# Nanobody variants against a Haladaptatus prodomain protein

The target was the fervidolysin-like N-terminal prodomain domain-containing protein from Haladaptatus.

Target sequence, possibly a single domain: MANHGKGDSGRDTVEVNVGYDGTDGKNAAMDAAVEVVREFESLDVVTIRISREDWAELDDHPEIRYVEENGKTGA

Starting nanobody, numbered sequentially: QLQLVESGGGLVQAGGSLRLSCTASGSYYVIGWFRQGPGKEREFVASILAASGKTYYVDSVKGRFTISRDNAKNTLYLQMNSLKSEDTAVYYCAALSFIGGSEEDHWGKGTRVTVSS

Backbone model:
């Protein structure tokens, strides 16, 4: 998105909780993120913003347990 | 604040079974079991997503451990069958919840499982 100053930037991204396996899973989640919001490393969870296109690819990754939309930020 | 209380740990012979319990005092997005063996890093064991009910297990416990819950009691269970010495660990109940406008992790005190050969 290159629509600076018009309020459209980031409209096609969503905040998700990502459960991952090991270092490979963590790196996949971090690489997919537009923004890393919070890390819960002890739970193997990271909260990220991600495009819906990249969400589908991440959810199919073998080292990703799940990708779930964060209910608080889905507005 | 979310409280998590584990129980059910103990000493068991290899090949035996135990069932762990974790009672939660509130709501969560995901809840599960982690364990830490002697001299090892904490590792994921199993989890349940609150909304979908989908479960996930680490490969080393598939077919031997079953995660389940009783929503009326707000209690999570881990049925552990065919136990091996490498399952010896402190088992922790842990959850991700939403409190006070932000996500927070919560951890129980743990329950010790010792598997003798």
């Amino acid at each position: 998105m290159a629509n600076h100053g018009k309020g459209d930037s980031g409209r096609d991204t969503v905040e998700v909780n990502v459960g991952y396996d090991g270092t490979d899973g963590k790196n996949a989640a971090m690489d997919a993120a537009v923004e890393v919001v919070r890390e819960f490393e002890s739970l193997d969870v990271v909260t990220i913003r991600i495009s819906r296109e990249d969400w589908a690819e991440l959810d199919d990754h073998p080292e990703i347990r799940y990708v779930e939309e964060n209910g608080k930020t889905g507005a | 604040q979310l409280q998590l209380v584990e129980s059910g740990g103990g000493l068991v012979q290899a090949g035996g079974s135990l069932r762990l319990s974790c009672t939660a005092s509130g709501s969560y997005y995901v809840i599960g079991w982690f364990r830490q063996g002697p001299g090892k890093e904490r590792e994921f064991v199993a989890s349940i997503l609150a909304a979908s009910g989908k479960t996930y297990y680490v490969d080393s416990v598939k077919g031997r451990f079953t995660i389940s819950r009783d929503n009326a009691k707000n209690t999570l269970y881990l049925q552990m069958n065919s136990l091996k010495s490498e399952d010896t660990a402190v088992y922790y109940c842990a959850a991700l919840s939403f409190i006070g406008g932000s996500e927070e992790d919560h951890w129980g005190k743990g329950t010790r499982v010792t598997v003798s050969s």

All structures and changes in binding were computed predictions, and none was checked by experiment.

## Candidate 1: phenylalanine 98 to isoleucine, glutamate 103 to aspartate

In the binder's third binding loop, CDR3, Phe98 grazed target Lys72. Glu103 hydrogen-bonded to target Asn17, Thr47 and Asn70 and lay against Phe40 and Thr47, close to the target's similarly charged Glu15.

Given both edits, the model expected binding about equal to that of the starting design, which remained the reference. The candidate could not be placed reliably, so contacts offered no explanation.

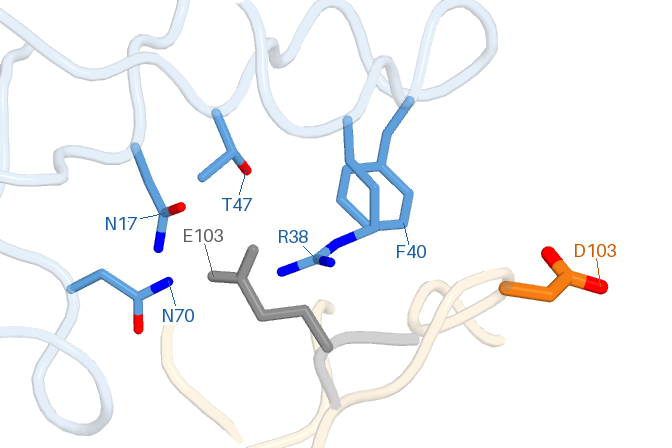
Glutamate 103 (gray) to aspartate (orange), overlaid on the reference pose, with target Asn17, Arg38, Phe40, Thr47 and Asn70 in blue. Here and below, any dashes link polar atoms that lie close in one sampled model; the discussion ignores those that don't recur across predictions.

## Candidate 2: alanine 95 to valine, phenylalanine 98 to methionine

Both CDR3 residues made marginal contact, Ala95 with target Leu43 and Phe98 with target Lys72.

Under this variant, the predicted interaction was essentially unaffected. Val95 still only brushed target Leu43, Met98 found no lasting partner, and binder Ala50 gained contact with target Thr73. These hydrophobic swaps probably changed little buried surface.

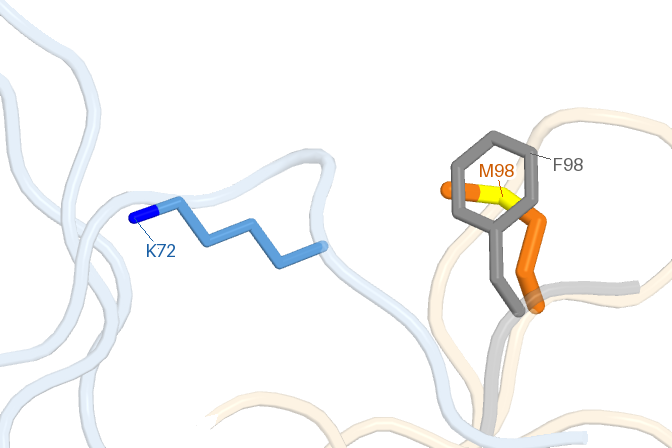
Phenylalanine 98 to methionine, with target Lys72.

## Candidate 3: valine 30 to leucine, leucine 96 to valine

Val30 in CDR1 skimmed target Tyr66, while Leu96 in CDR3 rested against target Phe40 and Leu43.

Relative to the reference, modelled affinity was neither raised nor lowered. Leu30 lightly touched target Asn17, Val45 and Tyr66, and the shorter Val96 kept only Phe40. Binder Glu103 lost its hydrogen bonds to target Asn17 and Thr47, which suggested that they were worth little.

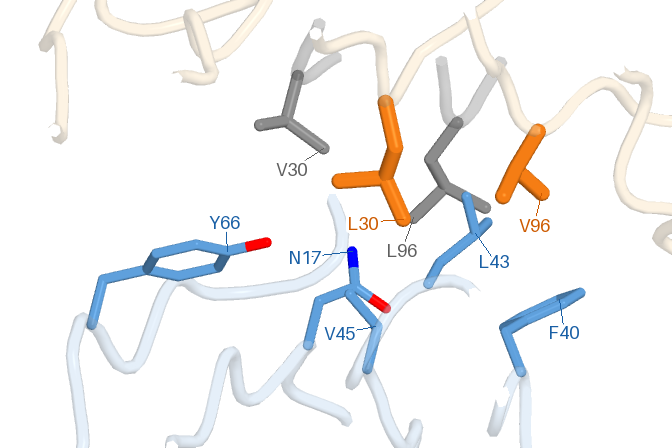
Leucine 96 to valine and valine 30 to leucine, with target Asn17, Phe40, Leu43, Val45 and Tyr66.

## Candidate 4: alanine 94 to serine, aspartate 105 to alanine

At opposite ends of CDR3, Ala94 just reached target Leu43, and Asp105 lay against target Phe40 and Leu43.

The computed outcome was no real change in binding. Without a dependable pose, the new contacts could not be read.

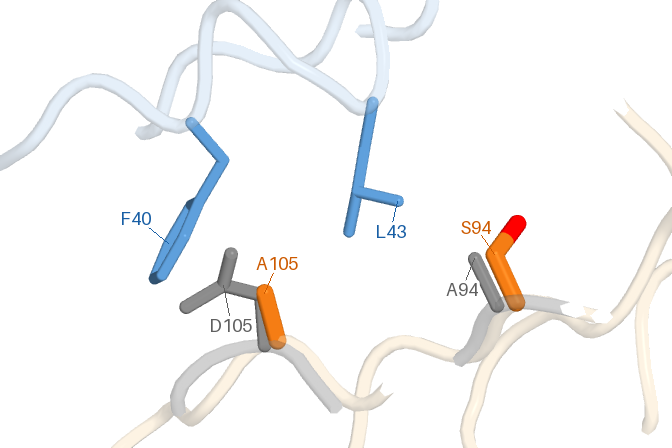
Aspartate 105 to alanine and alanine 94 to serine, with target Phe40 and Leu43.

## Candidate 5: threonine 55 to isoleucine, glutamate 103 to leucine

Thr55, at the end of CDR2, had no persistent target contact. Binder Glu103 bonded to target Asn17, Thr47 and Asn70, near Glu15.

Against the target, the pair made for a better predicted binder, which became the reference. Ile55 also lacked a steady partner. Leu103 gave up those bonds, stayed against target Phe40 and Thr47, and formed a backbone hydrogen bond to Arg38. Relief of repulsion from target Glu15 was a plausible cause, although neither edit was tested alone.

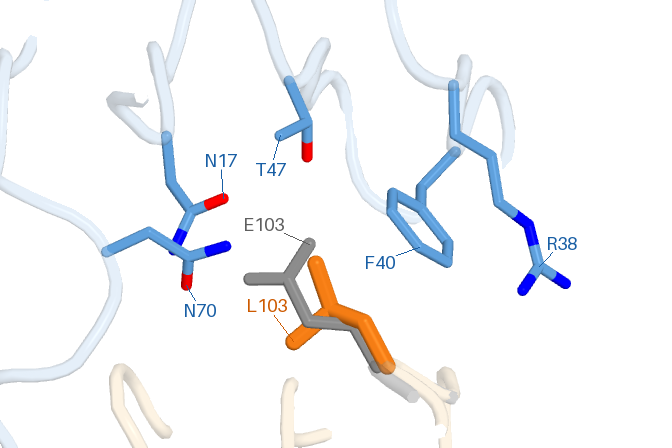
Glutamate 103 to leucine, with target Asn17, Arg38, Phe40, Thr47 and Asn70.

## Candidate 6: tyrosine 56 to phenylalanine

Just beyond CDR2, Tyr56 leaned on target Arg65 and Tyr66 and hydrogen-bonded to the Arg65 backbone.

Given this edit, the model expected largely unaltered binding. Phe56 kept both neighbours without the bond, while binder Tyr29 left target Asn70. The ring seemed to matter more than its hydroxyl.

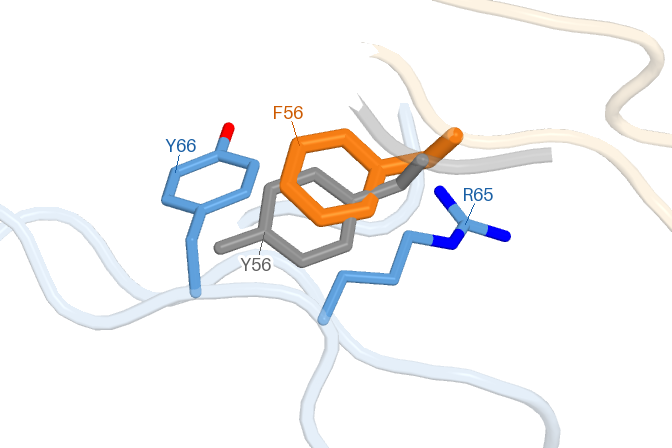
Tyrosine 56 to phenylalanine, with target Arg65 and Tyr66.

## Candidate 7: glutamate 104 to methionine

Glu104 in CDR3 made only glancing contact with target Phe40.

Under the methionine variant, interaction was predicted to be strongly disfavoured. No trustworthy pose emerged, and so slight an original contact did not explain the loss. The negative charge may have supported the loop's shape or attracted the target at a distance.

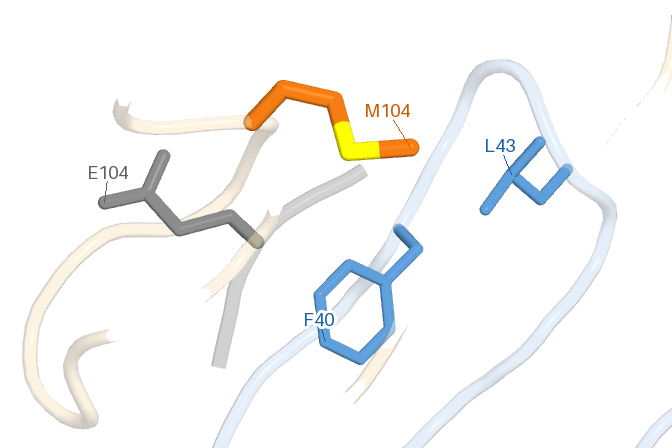
Glutamate 104 to methionine, with target Phe40 and Leu43.

## Candidate 8: alanine 51 to serine

Ala51 in CDR2 sat against target Lys72.

Compared with the reference, predicted affinity stayed about level. Ser51 hydrogen-bonded to target Glu68, and binder Tyr56 to target Asp21. Lost packing, of binder Tyr29 with target Asn70 and binder Leu103 with target Thr47, may have offset these bonds.

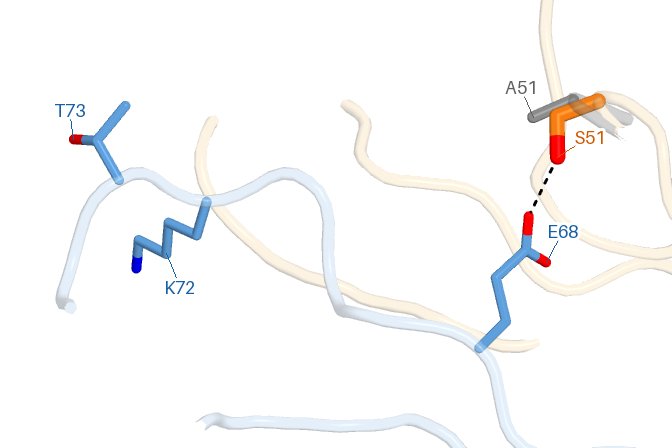
Alanine 51 to serine, with target Glu68, Lys72 and Thr73.

## Candidate 9: serine 47 to phenylalanine, leucine 49 to methionine

Around the start of CDR2, Ser47 grazed target Tyr66, and Leu49 nestled against target Tyr66 and Glu68.

The modelled outcome was a large loss of binding, with no reliable placement on the target. A bulky ring in place of serine might have crowded this patch, but the methionine could also have been responsible.

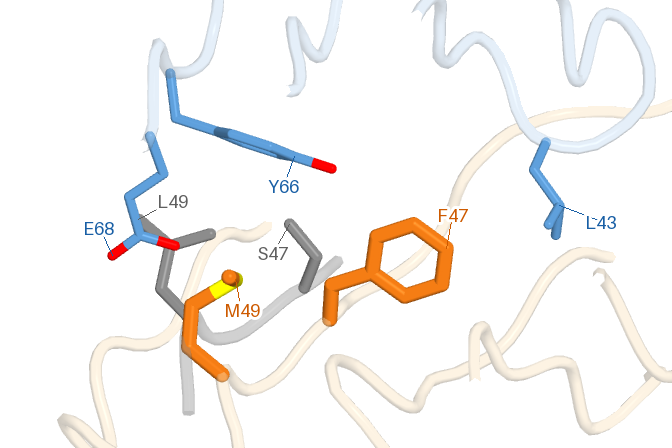
Leucine 49 to methionine and serine 47 to phenylalanine, with target Leu43, Tyr66 and Glu68.

## Candidate 10: leucine 49 to valine

This edit shortened the binder side chain lying against target Tyr66 and Glu68.

In the prediction, it made for an essentially unchanged binder. Val49 retained both contacts, so a smaller branched residue apparently sufficed. Binder Lys54 and Tyr56 engaged target Asp59 and Asp21, respectively, while binder Tyr29 and Leu103 lost packing with target Asn70 and Thr47.

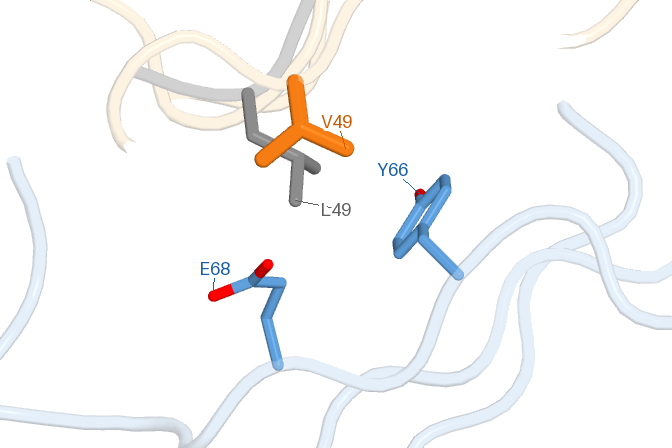
Leucine 49 to valine, with target Tyr66 and Glu68.

## Candidate 11: aspartate 105 to glutamate

Binder Asp105 contacted target Phe40 and Leu43 and hydrogen-bonded to Ser42.

Given the longer acid, the model expected improved binding, and this candidate became the reference. Glu105 kept only target Leu43. Binder Tyr29 moved from target Asn70 and Gly71 to bond with Asn17 and the Glu68 backbone, and binder Leu96 left target Asn17. Since local contacts decreased, the benefit may have come from this wider rearrangement.

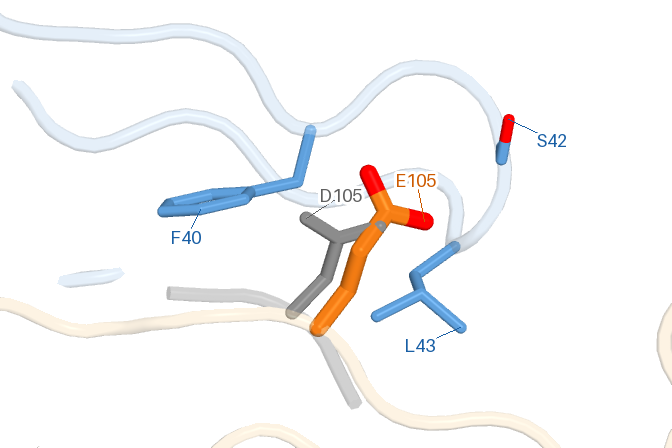
Aspartate 105 to glutamate, with target Phe40, Ser42 and Leu43.

## Candidate 12: serine 52 to aspartate, glutamate 105 to aspartate

Ser52 in CDR2 brushed target Glu68, and binder Glu105 rested on target Leu43.

Under this variant, the computed interaction was heavily disfavoured. Asp52 held no stable contact, Asp105 regained target Phe40, and binder Tyr29 lost its bonds to target Asn17 and Glu68. Undoing the previous edit probably explained some of the loss, and repulsion between Asp52 and target Glu68 may have added to it.

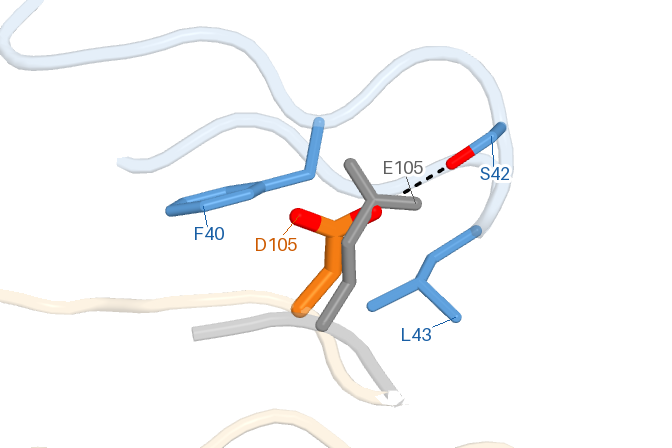
Glutamate 105 to aspartate, with target Phe40, Ser42 and Leu43.

## Candidate 13: leucine 103 to glutamine, glutamate 104 to aspartate

Binder Leu103 lay on target Phe40 with a backbone bond to Arg38. In this reference, binder Glu104 formed a salt bridge with that same arginine.

Relative to the reference, expected affinity neither rose nor fell appreciably. Gln103 kept leucine's contacts and added hydrogen bonds to target Asn17, Thr47 and Asn70, whereas Asp104 scarcely reached Arg38. The effects may have cancelled, though the result also fitted a preference for an uncharged residue at 103, polar or not.

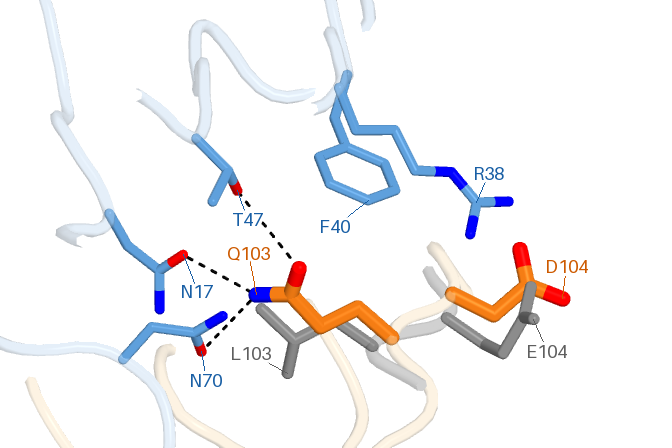
Leucine 103 to glutamine and glutamate 104 to aspartate, with target Asn17, Arg38, Phe40, Thr47 and Asn70.

## Candidate 14: tyrosine 56 to phenylalanine

With Glu105 now in the binder, Tyr56 hydrogen-bonded to target Asp21 and leaned on Arg65.

The predicted outcome was again no real change in binding. Phe56 lay against target Arg65 and Tyr66, while binder Tyr29 traded its bonds to target Asn17 and Glu68 for contact with Tyr66. Once more, the hydroxyl at 56 appeared dispensable.

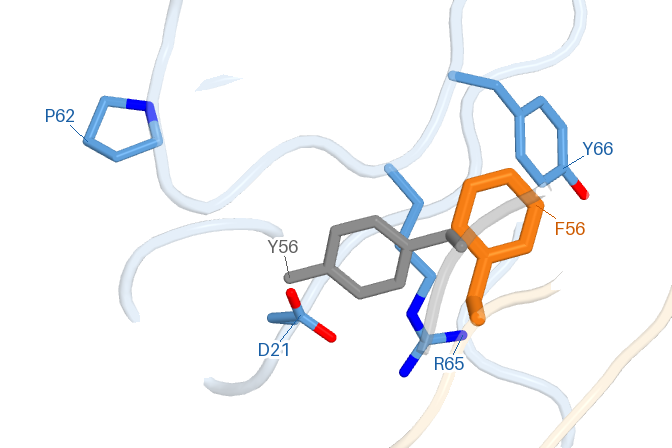
Tyrosine 56 to phenylalanine, with target Asp21, Pro62, Arg65 and Tyr66.

## Candidate 15: serine 27 to phenylalanine, alanine 95 to valine

Ser27 in CDR1 had no regular partner, and binder Ala95 skimmed target Leu43.

Against the target, these edits made for a worse modelled binder. Phe27 reached target Thr73, and Val95 remained marginal. Binder Tyr29 lost its bonds to target Asn17 and Glu68, but that had been tolerated before, so the contacts left the decline unexplained.

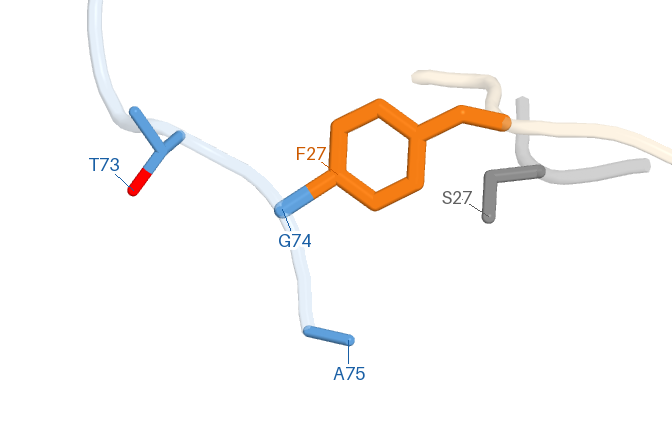
Serine 27 to phenylalanine, with target Thr73, Gly74 and Ala75.

## Candidate 16: valine 30 to alanine, lysine 54 to serine

Binder Val30 now pressed against target Tyr66, and Lys54 in CDR2 formed a salt bridge with target Asp59.

Given both truncations, the model expected greatly diminished binding. Ala30 hardly reached target Tyr66, Ser54 had no lasting contact, and binder Tyr56 switched its hydrogen bond from target Asp21 to the Arg65 backbone. Losing hydrophobic contact and a charge pair together was the likely cause, in unknown proportions.

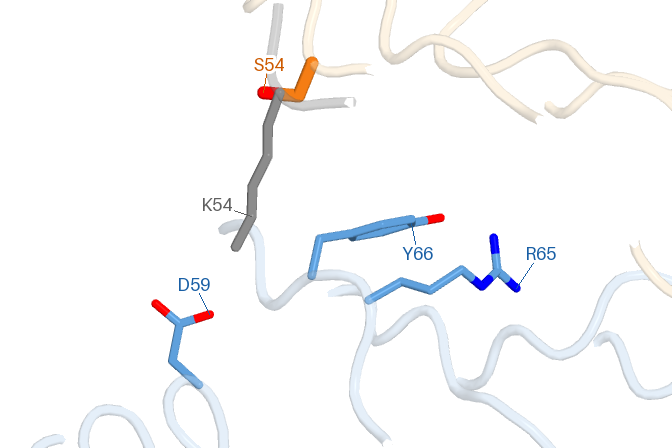
Lysine 54 to serine, with target Asp59, Arg65 and Tyr66.

## Candidate 17: leucine 49 to histidine, phenylalanine 98 to threonine

Binder Leu49 touched target Tyr66, and binder Phe98 now lay along target Gly71 and Thr73.

Under this variant, the predicted interaction was disfavoured. His49 kept target Tyr66 and hydrogen-bonded to Glu68, but Thr98 made no steady contact. Binder Tyr29 lost target Glu68, and binder Val30 lost target Tyr66. The new bond apparently did not repay the missing packing.

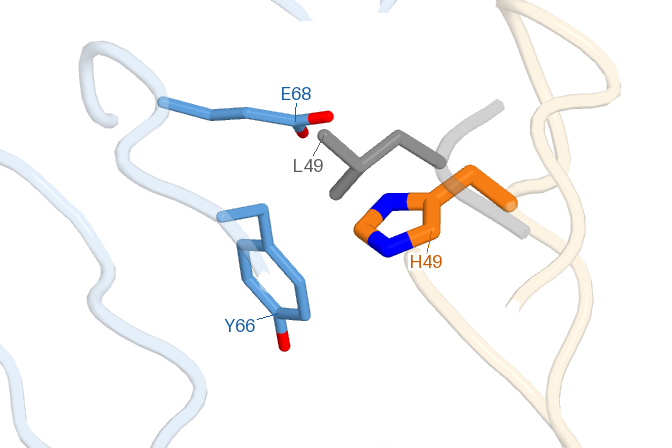
Leucine 49 to histidine, with target Tyr66 and Glu68.

## Candidate 18: tyrosine 56 to phenylalanine, phenylalanine 98 to tyrosine

Binder Tyr56 bonded to target Asp21 and rested on Arg65, while binder Phe98 covered the target loop at Gly71 and Thr73.

Relative to the reference, computed affinity was raised, and both edits were kept. Phe56 contacted target Arg65 and Tyr66. Tyr98 stayed against target Gly71 and hydrogen-bonded to its backbone and to Asn17 and Asn70, while binder Tyr29 gave up its bonds to target Asn17 and the Glu68 backbone. Phe56 alone had been neutral on this reference, so the gain probably came from Tyr98, whose hydroxyl could both donate and accept hydrogen bonds at this polar site.

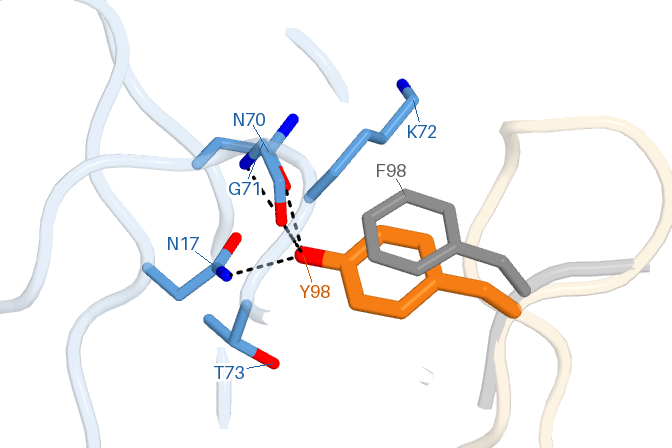
Phenylalanine 98 to tyrosine, with target Asn17, Asn70, Gly71, Lys72 and Thr73.

## The final design and what the predictions favoured

Candidate 18 ranked best, with a confidently modelled interface and far better predicted binding than the start. It carried Ile55, Phe56, Tyr98, Leu103 and Glu105.

Final sequence: QLQLVESGGGLVQAGGSLRLSCTASGSYYVIGWFRQGPGKEREFVASILAASGKIFYVDSVKGRFTISRDNAKNTLYLQMNSLKSEDTAVYYCAALSYIGGSLEEHWGKGTRVTVSS

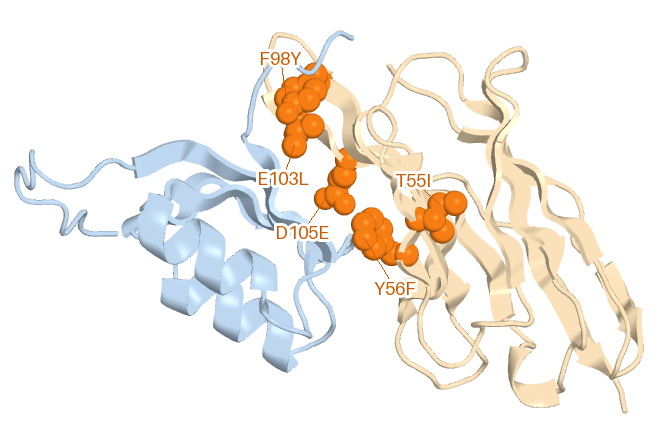
The final complex, with the target pale blue, the binder pale orange and side chains that differ from the start as orange spheres.

The predictions favoured a binder that covered two target patches. Around target Phe40 and Leu43 sat the binder's hydrophobic Phe34, Leu96, Leu103 and Trp107, with binder Arg42 bonding to target Ser42 nearby. Along the target strand bearing Arg65, Tyr66 and Glu68 lay binder Tyr29, Phe44, Leu49 and Phe56. Leucine or valine served at 49, and tyrosine or phenylalanine at 56.

In CDR3, the model preferred tyrosine at 98 to reach target Asn17 and Asn70, an uncharged residue at 103 near target Glu15, an acid at 104 near target Arg38, and glutamate over aspartate at 105.

The clearest edit to avoid was glutamate 104 to methionine. The other predicted losses came from pairs of binder edits and could not be assigned to one member: Phe47 with Met49, Asp52 with Asp105, Ala30 with Ser54 and, less severely, Phe27 with Val95 and His49 with Thr98.